Review of a minibinder against an Asanoa anti-sigma factor antagonist

The target was an anti-sigma factor antagonist from Asanoa: MGVLVRISVAEAPAGGVTIVKLAGELGVDTAAELAMAIEELLDRPTNRIVIDLALLGFCDSIGLSTFVDAHRRCAAEGGYLALAAPSPFIHKLLGVVGLTRQVPAYATVASACAGGDEGRLR

The starting design was a 64-residue minibinder: SDFEKKAIKKILKILRFYERADSPEQKKKALSMIGELAKEAKERGSDDIYDIMKELYKRVKKNA

Predicted starting complex, target first:
């Protein structure tokens, strides 16, 4: 009964932002992979991270906690972490549980990298 | 609101239960838990919670 997530990491073309793309499901079987990927990034001088949710199909309670914990860790080091491009289902879930008040979320990766008001999801 | 705070806790409980479910009986229980919260959300007029439960129900039923 395994659940898979694929994690890929790339630098944004404008520089200064690392994009972490998730595909699949984030939960008990896969959350540690994301947490370790974030840990590795925070060991580097780059501390602006955008998590691209466009291919994320499901997120359970452990997955939600992972986003919050990653945001807190990044902020504690003076960094920036935002979520981008959630599907309608993921967006509604994040909003209902109040996570979008704790972690910035944007409609697109580009707007998340920019970090302003444009494209900001509630 | 007190309902919304309780509903959030129930959503998280349902998610934790479903991630551990590995039998037809456990999946049926997850559907029942989802259905009960959906009914309560509809009675309270909470469209956001109702919409979440509806989508979760579809996901669990598809995988059952």
């Amino acid at each position: 009964m395994g659940v898979l997530v694929r994690i890929s990491v790339a630098e944004a073309p404008a520089g200064g932002v690392t994009i972490v793309k998730l595909a699949g499901e984030l939960g008990v079987d896969t959350a540690a992979e994301l947490a370790m990927a974030i840990e590795e990034l925070l060991d580097r001088p780059t501390n602006r991270i955008v998590i691209d949710l466009a291919l994320l199909g499901f997120c359970d309670s452990i997955g939600l906690s992972t986003f919050v914990d990653a945001h807190r860790r990044c902020a504690a080091e003076g960094g920036y972490l935002a979520l981008a491009a959630p599907s309608p289902f993921i967006h509604k879930l994040l909003g209902v549980v109040g996570l979008t008040r704790q972690v910035p979320a944007y409609a697109t990766v580009a707007s998340a990298c920019a970090g302003g008001d444009e494209g900001r999801l509630r | 609101s007190d309902f919304e705070k309780k509903a959030i806790k129930k959503i998280l409980k349902i998610l934790r239960f479903y991630e551990r479910a590995d039998s037809p009986e456990q999946k049926k229980k997850a559907l029942s838990m989802i259905g009960e919260l959906a009914k309560e959300a509809k009675e309270r007029g909470s469209d956001d919670i109702y919409d979440i439960m509806k989508e979760l129900y579809k996901r669990v039923k598809k995988n059952a």

All structures and binding outcomes here were predicted, and none was measured.

The first mutant carried I8Y in binder helix 1, with no net effect on predicted binding. Neither it nor the starting design could be placed reliably on the target, and the start remained the running best.

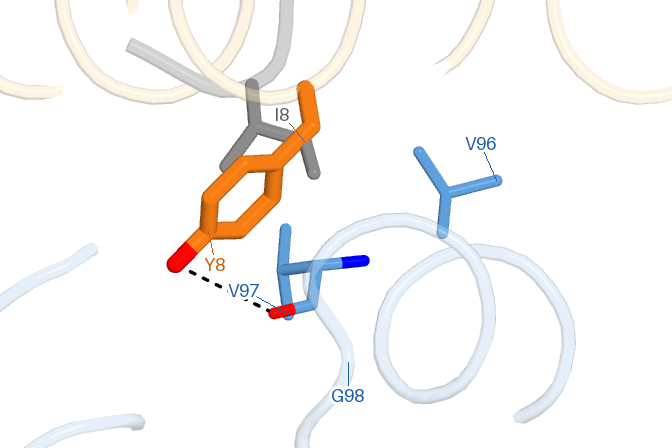
I8Y near target V96, V97 and G98, with the old side chain gray, the new one orange and target residues blue. Dashes in these pictures mark polar contacts in a single prediction; the text goes by what most predictions agree on, which may be fewer bonds.

Once E55F was introduced in helix 3, the binder was predicted to be neither tighter nor weaker. Trading an acid for an aromatic ring left its placement uncertain, and the swap was dropped.

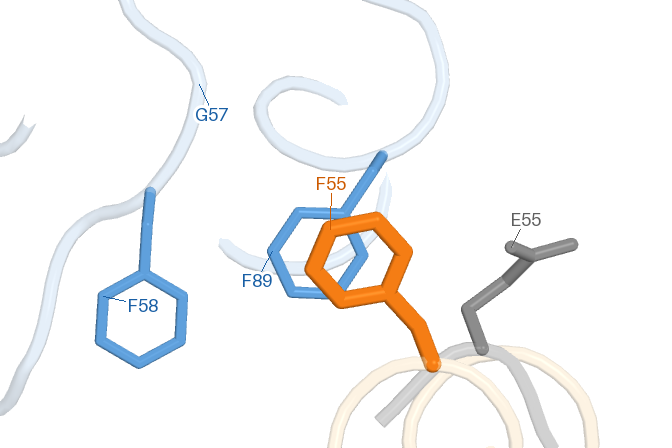
E55F beside target G57, F58 and F89.

With K13Y and L15Q in helix 1, predicted engagement of the target waned. There were no dependable contacts to explain the decline, and neither swap was kept.

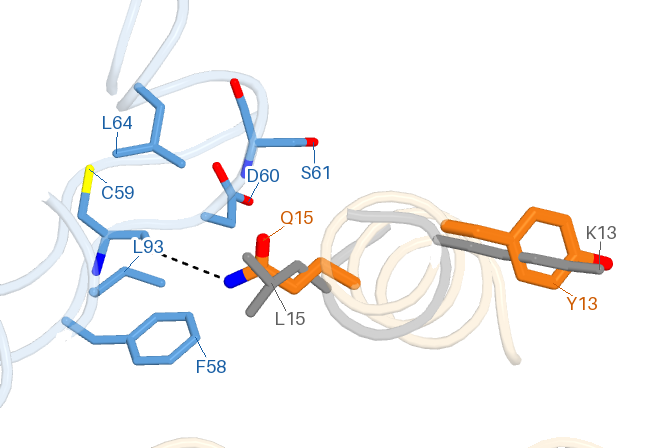
L15Q and K13Y with target F58, C59, D60 and L93.

Changing the binder by E19F and L56H impaired predicted binding. This pair, spanning helices 1 and 3, also gave no trustworthy interface to interpret and was discarded.

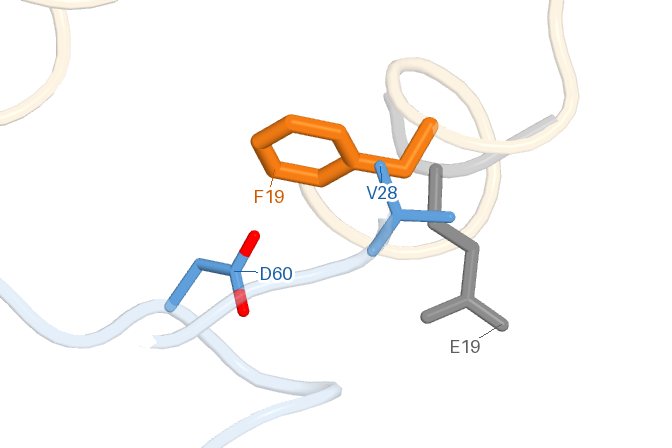
E19F near target V28 and D60, with the old binder laid onto the new pose.

With I52Y in helix 3, the binder was expected to hold about as tightly as before. It still lacked a settled position, so the starting design stood.

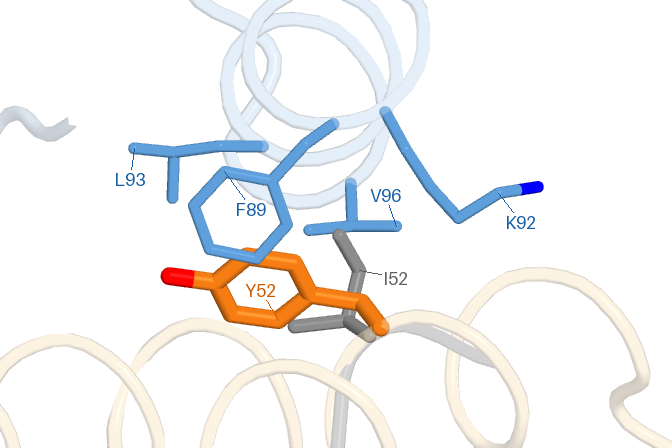
I52Y among target F89, K92, L93 and V96.

Modelled engagement by the L12F and I52L mutant intensified, making it the running best. A credible pose now appeared. On helix 1, F12 lay against target D60, S61, L64, L93 and V97, while on helix 3, L52 nestled among target F89, K92, L93 and V96. Both covered largely nonpolar surface, a plausible source of the gain, although their contributions could not be separated.

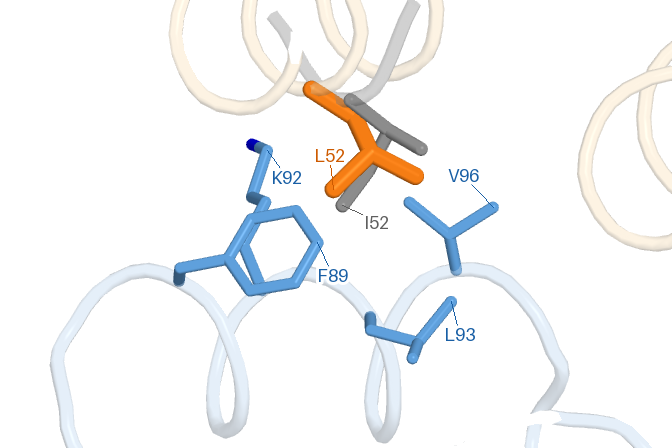
I52L among target F89, K92, L93 and V96.

The next swap, E19Q, enhanced predicted binding and was kept. Binder E19, on helix 1, had touched target V3 while sitting close to the acidic target residues E25 and D60. Q19 retained the V3 contact and hydrogen-bonded to target E25. The neutral amide probably relieved charge repulsion while preserving the side chain's reach.

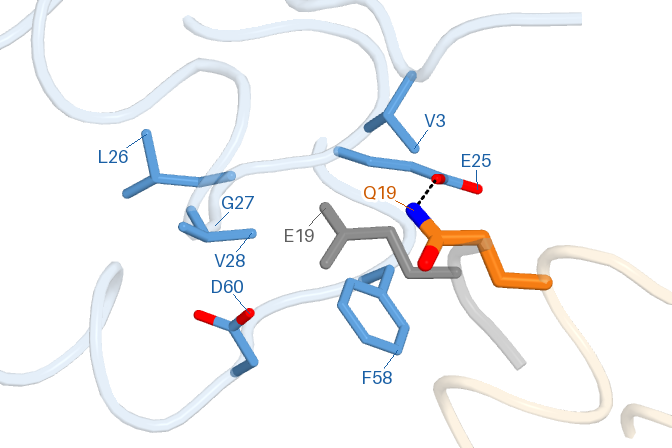
E19Q with target V3, E25, F58 and D60.

Once F12L was introduced, the binder became tighter in the prediction, and this mutant took over as the running best. Binder F12 had contacted target D60, S61, L64 and L93, whereas L12 reached only S61. However, binder L15 gained target D60, and binder Q19 exchanged target V3 for F58 and D60. This resettling of helix 1 may have outweighed the losses, which included the contact of binder I8 with target V96.

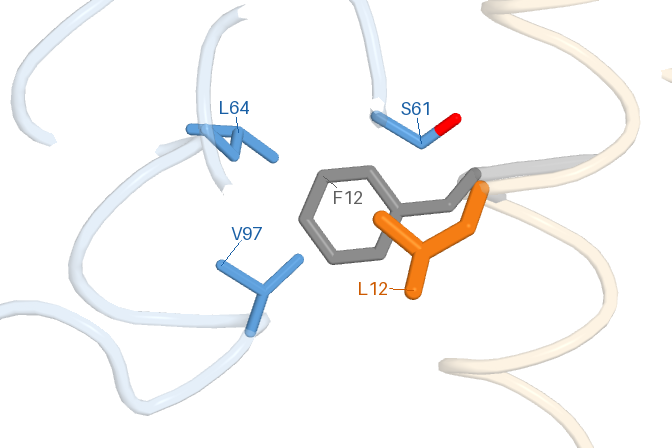
F12L near target S61, L64 and V97, with the old binder laid onto the new pose.

Computed engagement by the L15Q and R59Y mutant waned sharply, and it was set aside. Binder Q15 kept target F58 and D60 and bonded to the backbone of C59, but surrendered leucine's contact with target L93. Binder R59 had bonded to the target G57 backbone and touched F89; Y59 instead bonded to target E25 and lay against G57 and F58. Lost nonpolar packing may have mattered, but the contacts did not explain so large a fall.

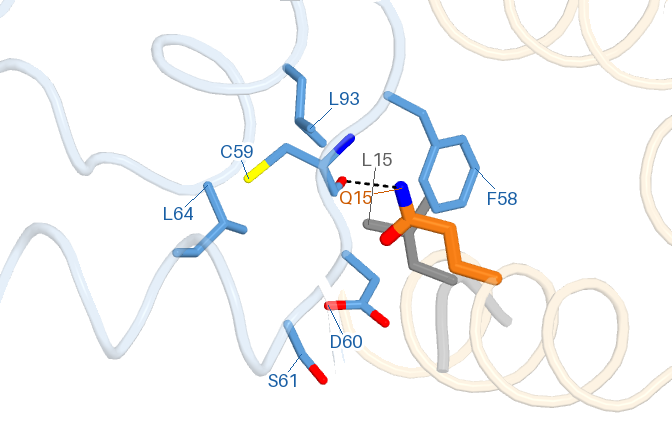
L15Q with target F58, C59, D60 and L93.

The binder was next changed by R20H and L56I, and a large predicted impairment followed. Binder R20 had only grazed target V28, and H20 made no lasting contact. Binder L56 had touched both target F58 and F89, but I56 reached only F89, and binder Q19 lost F58 too. Uncovering that aromatic ring was a likely cost, and neither swap was retained.

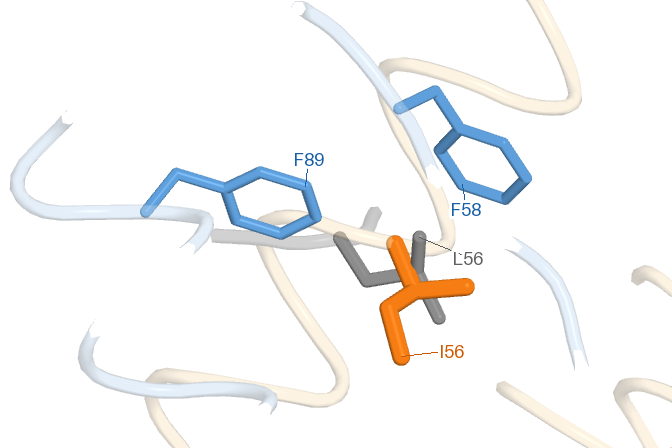
L56I beside target F58 and F89.

With L56F and R59Y, the binder became far tighter in the model, and both swaps were carried forward. Binder F56 kept leucine's contacts with target F58 and F89. Y59 replaced arginine's bond to the target G57 backbone with one to target E25, and rested on G57, F58 and F89. Binder D51 also formed a salt bridge with target K92, and binder I8 regained target V96, though Q19 lost target D60. The two new rings plausibly clustered with the target's two phenylalanines, but neither swap was tested alone.

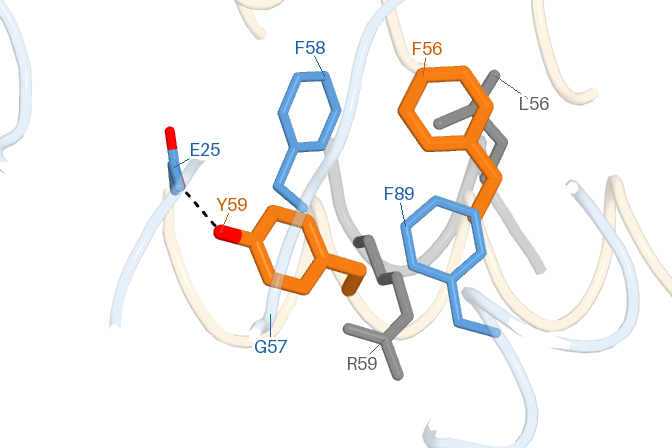
R59Y and L56F with target E25, G57, F58 and F89.

Predicted engagement by the Q19L and F56L mutant fell steeply, leaving the running best in place. Binder L19 touched target F58 as glutamine had, but L56 held only target F89. The pose shifted: binder L15 left target D60 and L93 for F89, and binder L12 moved from target S61 to D60. Losing the amide, the ring or both may have unseated helix 1.

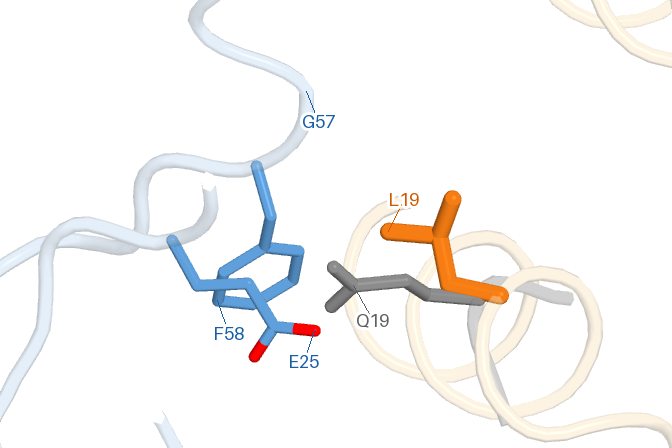
Q19L near target E25, G57 and F58, with the old binder laid onto the new pose.

The swaps L15K and F56I severely impaired computed binding and were rejected. Binder L15 had covered target F58, D60 and L93, and binder F56 had met target F58 and F89, but the mutant could no longer be placed with confidence. A charge beside nonpolar surface and a smaller, branched replacement for the ring could each have contributed.

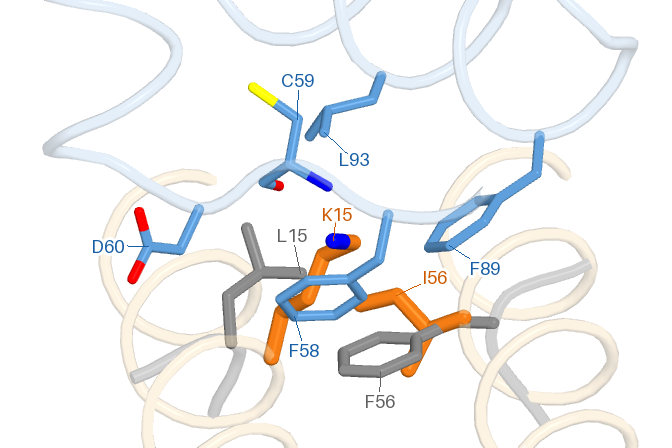
L15K and F56I near target F58, D60, F89 and L93, with the mutant laid onto the earlier pose.

Once E4R and K27I were introduced, the binder was predicted to be tighter, and it became the running best. Binder R4 just brushed target V96, where E4 had made no stable contact, and position 27 in helix 2 had no steady partner before or after. Binder D48 and I49 gained target V96, while the salt bridge from D51 to target K92 disappeared. These modest changes gave no clear reason for the gain.

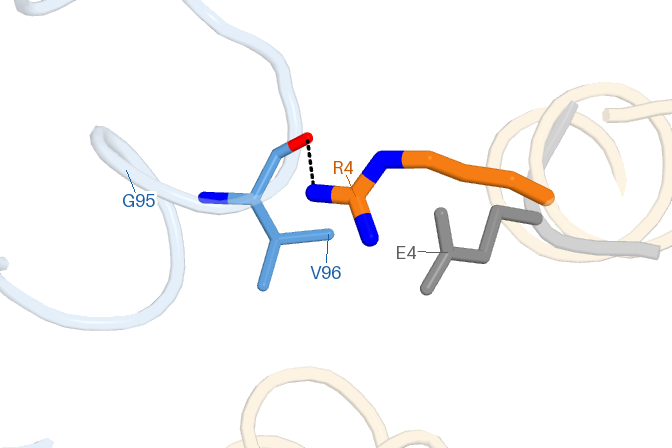
E4R beside target G95 and V96.

Modelled engagement by the I8K and L52W mutant waned greatly, and both swaps were dropped. Binder K8 left isoleucine's partner, target V96, for V97 and its backbone. W52 kept leucine's neighbors and added a bond to the target F89 backbone, yet binder D51 and E55 lost target K92, and Y59 lost target G57. The bulky indole may have pried helix 3 away, although the new charge at position 8 could also have hurt.

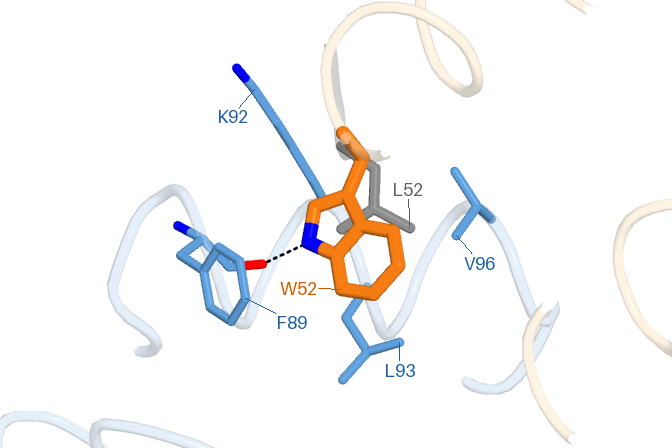
L52W among target F89, K92, L93 and V96.

Changing the binder by L12F alone had no net effect on predicted binding, so L12 stayed. The ring kept target S61 and added L64 and V97, but binder I8 lost target V96, perhaps cancelling the benefit.

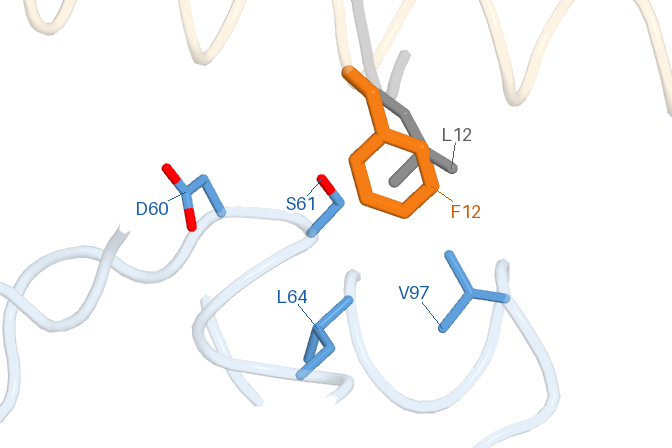
L12F with target D60, S61, L64 and V97.

With I8Y and L52I, the binder was expected to be far weaker, and the mutant was discarded. Binder I8 had touched target V96, and L52 had sat among target F89, K92, L93 and V96; now no reliable pose remained. Isoleucine branches closer to the backbone than leucine and may fit this site poorly. That agreed with the earlier unplaced I52 designs, though I8Y could have shared the blame.

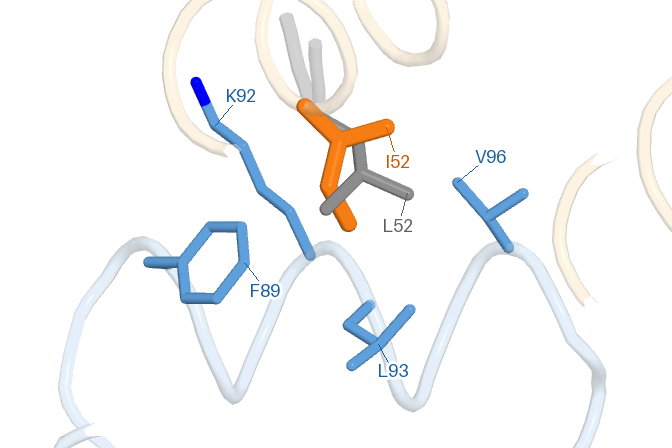
L52I among target F89, K92, L93 and V96.

Predicted engagement by the L12F and L15Q mutant intensified, and it became the running best. Binder F12 again added target L64 and V97. Q15 gave up target L93, kept F58 and D60, and bonded to the C59 backbone, while binder Q19 gained a hydrogen bond to target D60. Since L12F alone had been neutral on the same design, Q15 appeared to supply the gain in this setting. Its earlier appearances in poorer mutants suggested that it needed support, perhaps from the rings at binder positions 12 and 56.

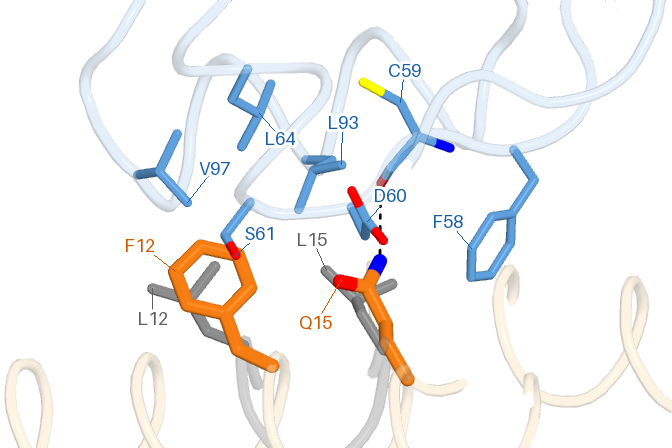
L15Q and L12F with target F58, C59, D60, S61, L64 and V97.

The binder was then changed by R4Y and Q19D, which impaired predicted binding, and neither was kept. Y4 went beyond arginine's light touch to lie against target V96 and bond to its backbone. D19, however, lost glutamine's contacts with target F58 and D60 and put a negative charge near D60. Repulsion like that inferred for E19 was a likely cause, though binder D48 also lost target V96 and binder E55 lost target K92.

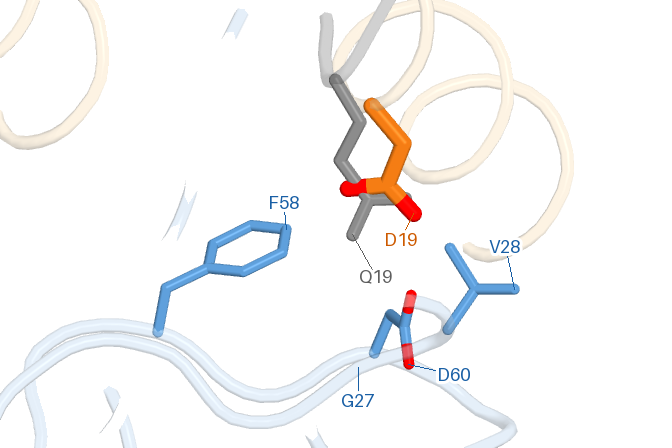
Q19D near target G27, V28, F58 and D60.

The best design overall carried E4R, L12F, L15Q, E19Q, K27I, I52L, L56F and R59Y. It had a confidently modelled interface and was predicted to bind far better than the start.

Its sequence was: SDFRKKAIKKIFKIQRFYQRADSPEQIKKALSMIGELAKEAKERGSDDIYDLMKEFYKYVKKNA

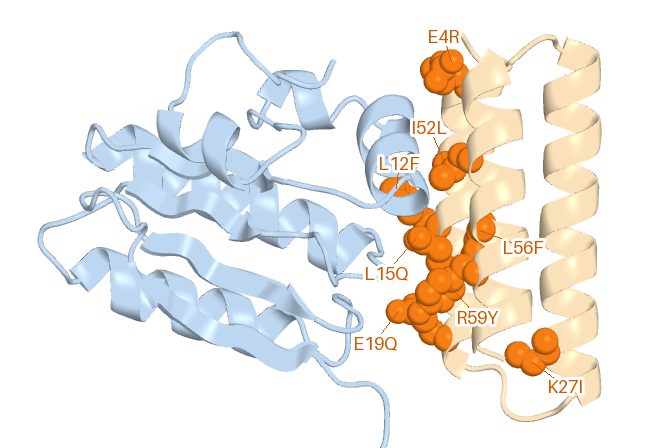
The final complex, with the target pale blue, the binder pale orange and side chains that differ from the start as orange spheres.

The predictions favored a binder whose helix 3 covered the target's exposed nonpolar side chains. Leucine at binder position 52 suited the patch of target F89, K92, L93 and V96, with binder D48, I49, D51 and E55 around its rim. Aromatic residues at 56 and 59 were favored as a pair against target F58 and F89, with the tyrosine at 59 also bonding to target E25.

On helix 1, the predictions favored nonpolar I8 against target V96 and V97, and a neutral amide at 19 beside target F58 and D60, with binder Y18 also covering F58. Positions 12 and 15 depended on their surroundings. Two leucines served well, but the best combination put F12 against target S61, L64 and V97 and bonded Q15 to the target C59 backbone.

The predictions disfavored an acid at binder position 19. They also went against isoleucine or tryptophan at 52, aliphatic replacements for F56, and lysine at 8 or 15, although those warnings came from paired swaps. Added hydrogen bonds did not by themselves ensure better predicted binding, as several mutants gained one, lost packing and fared worse.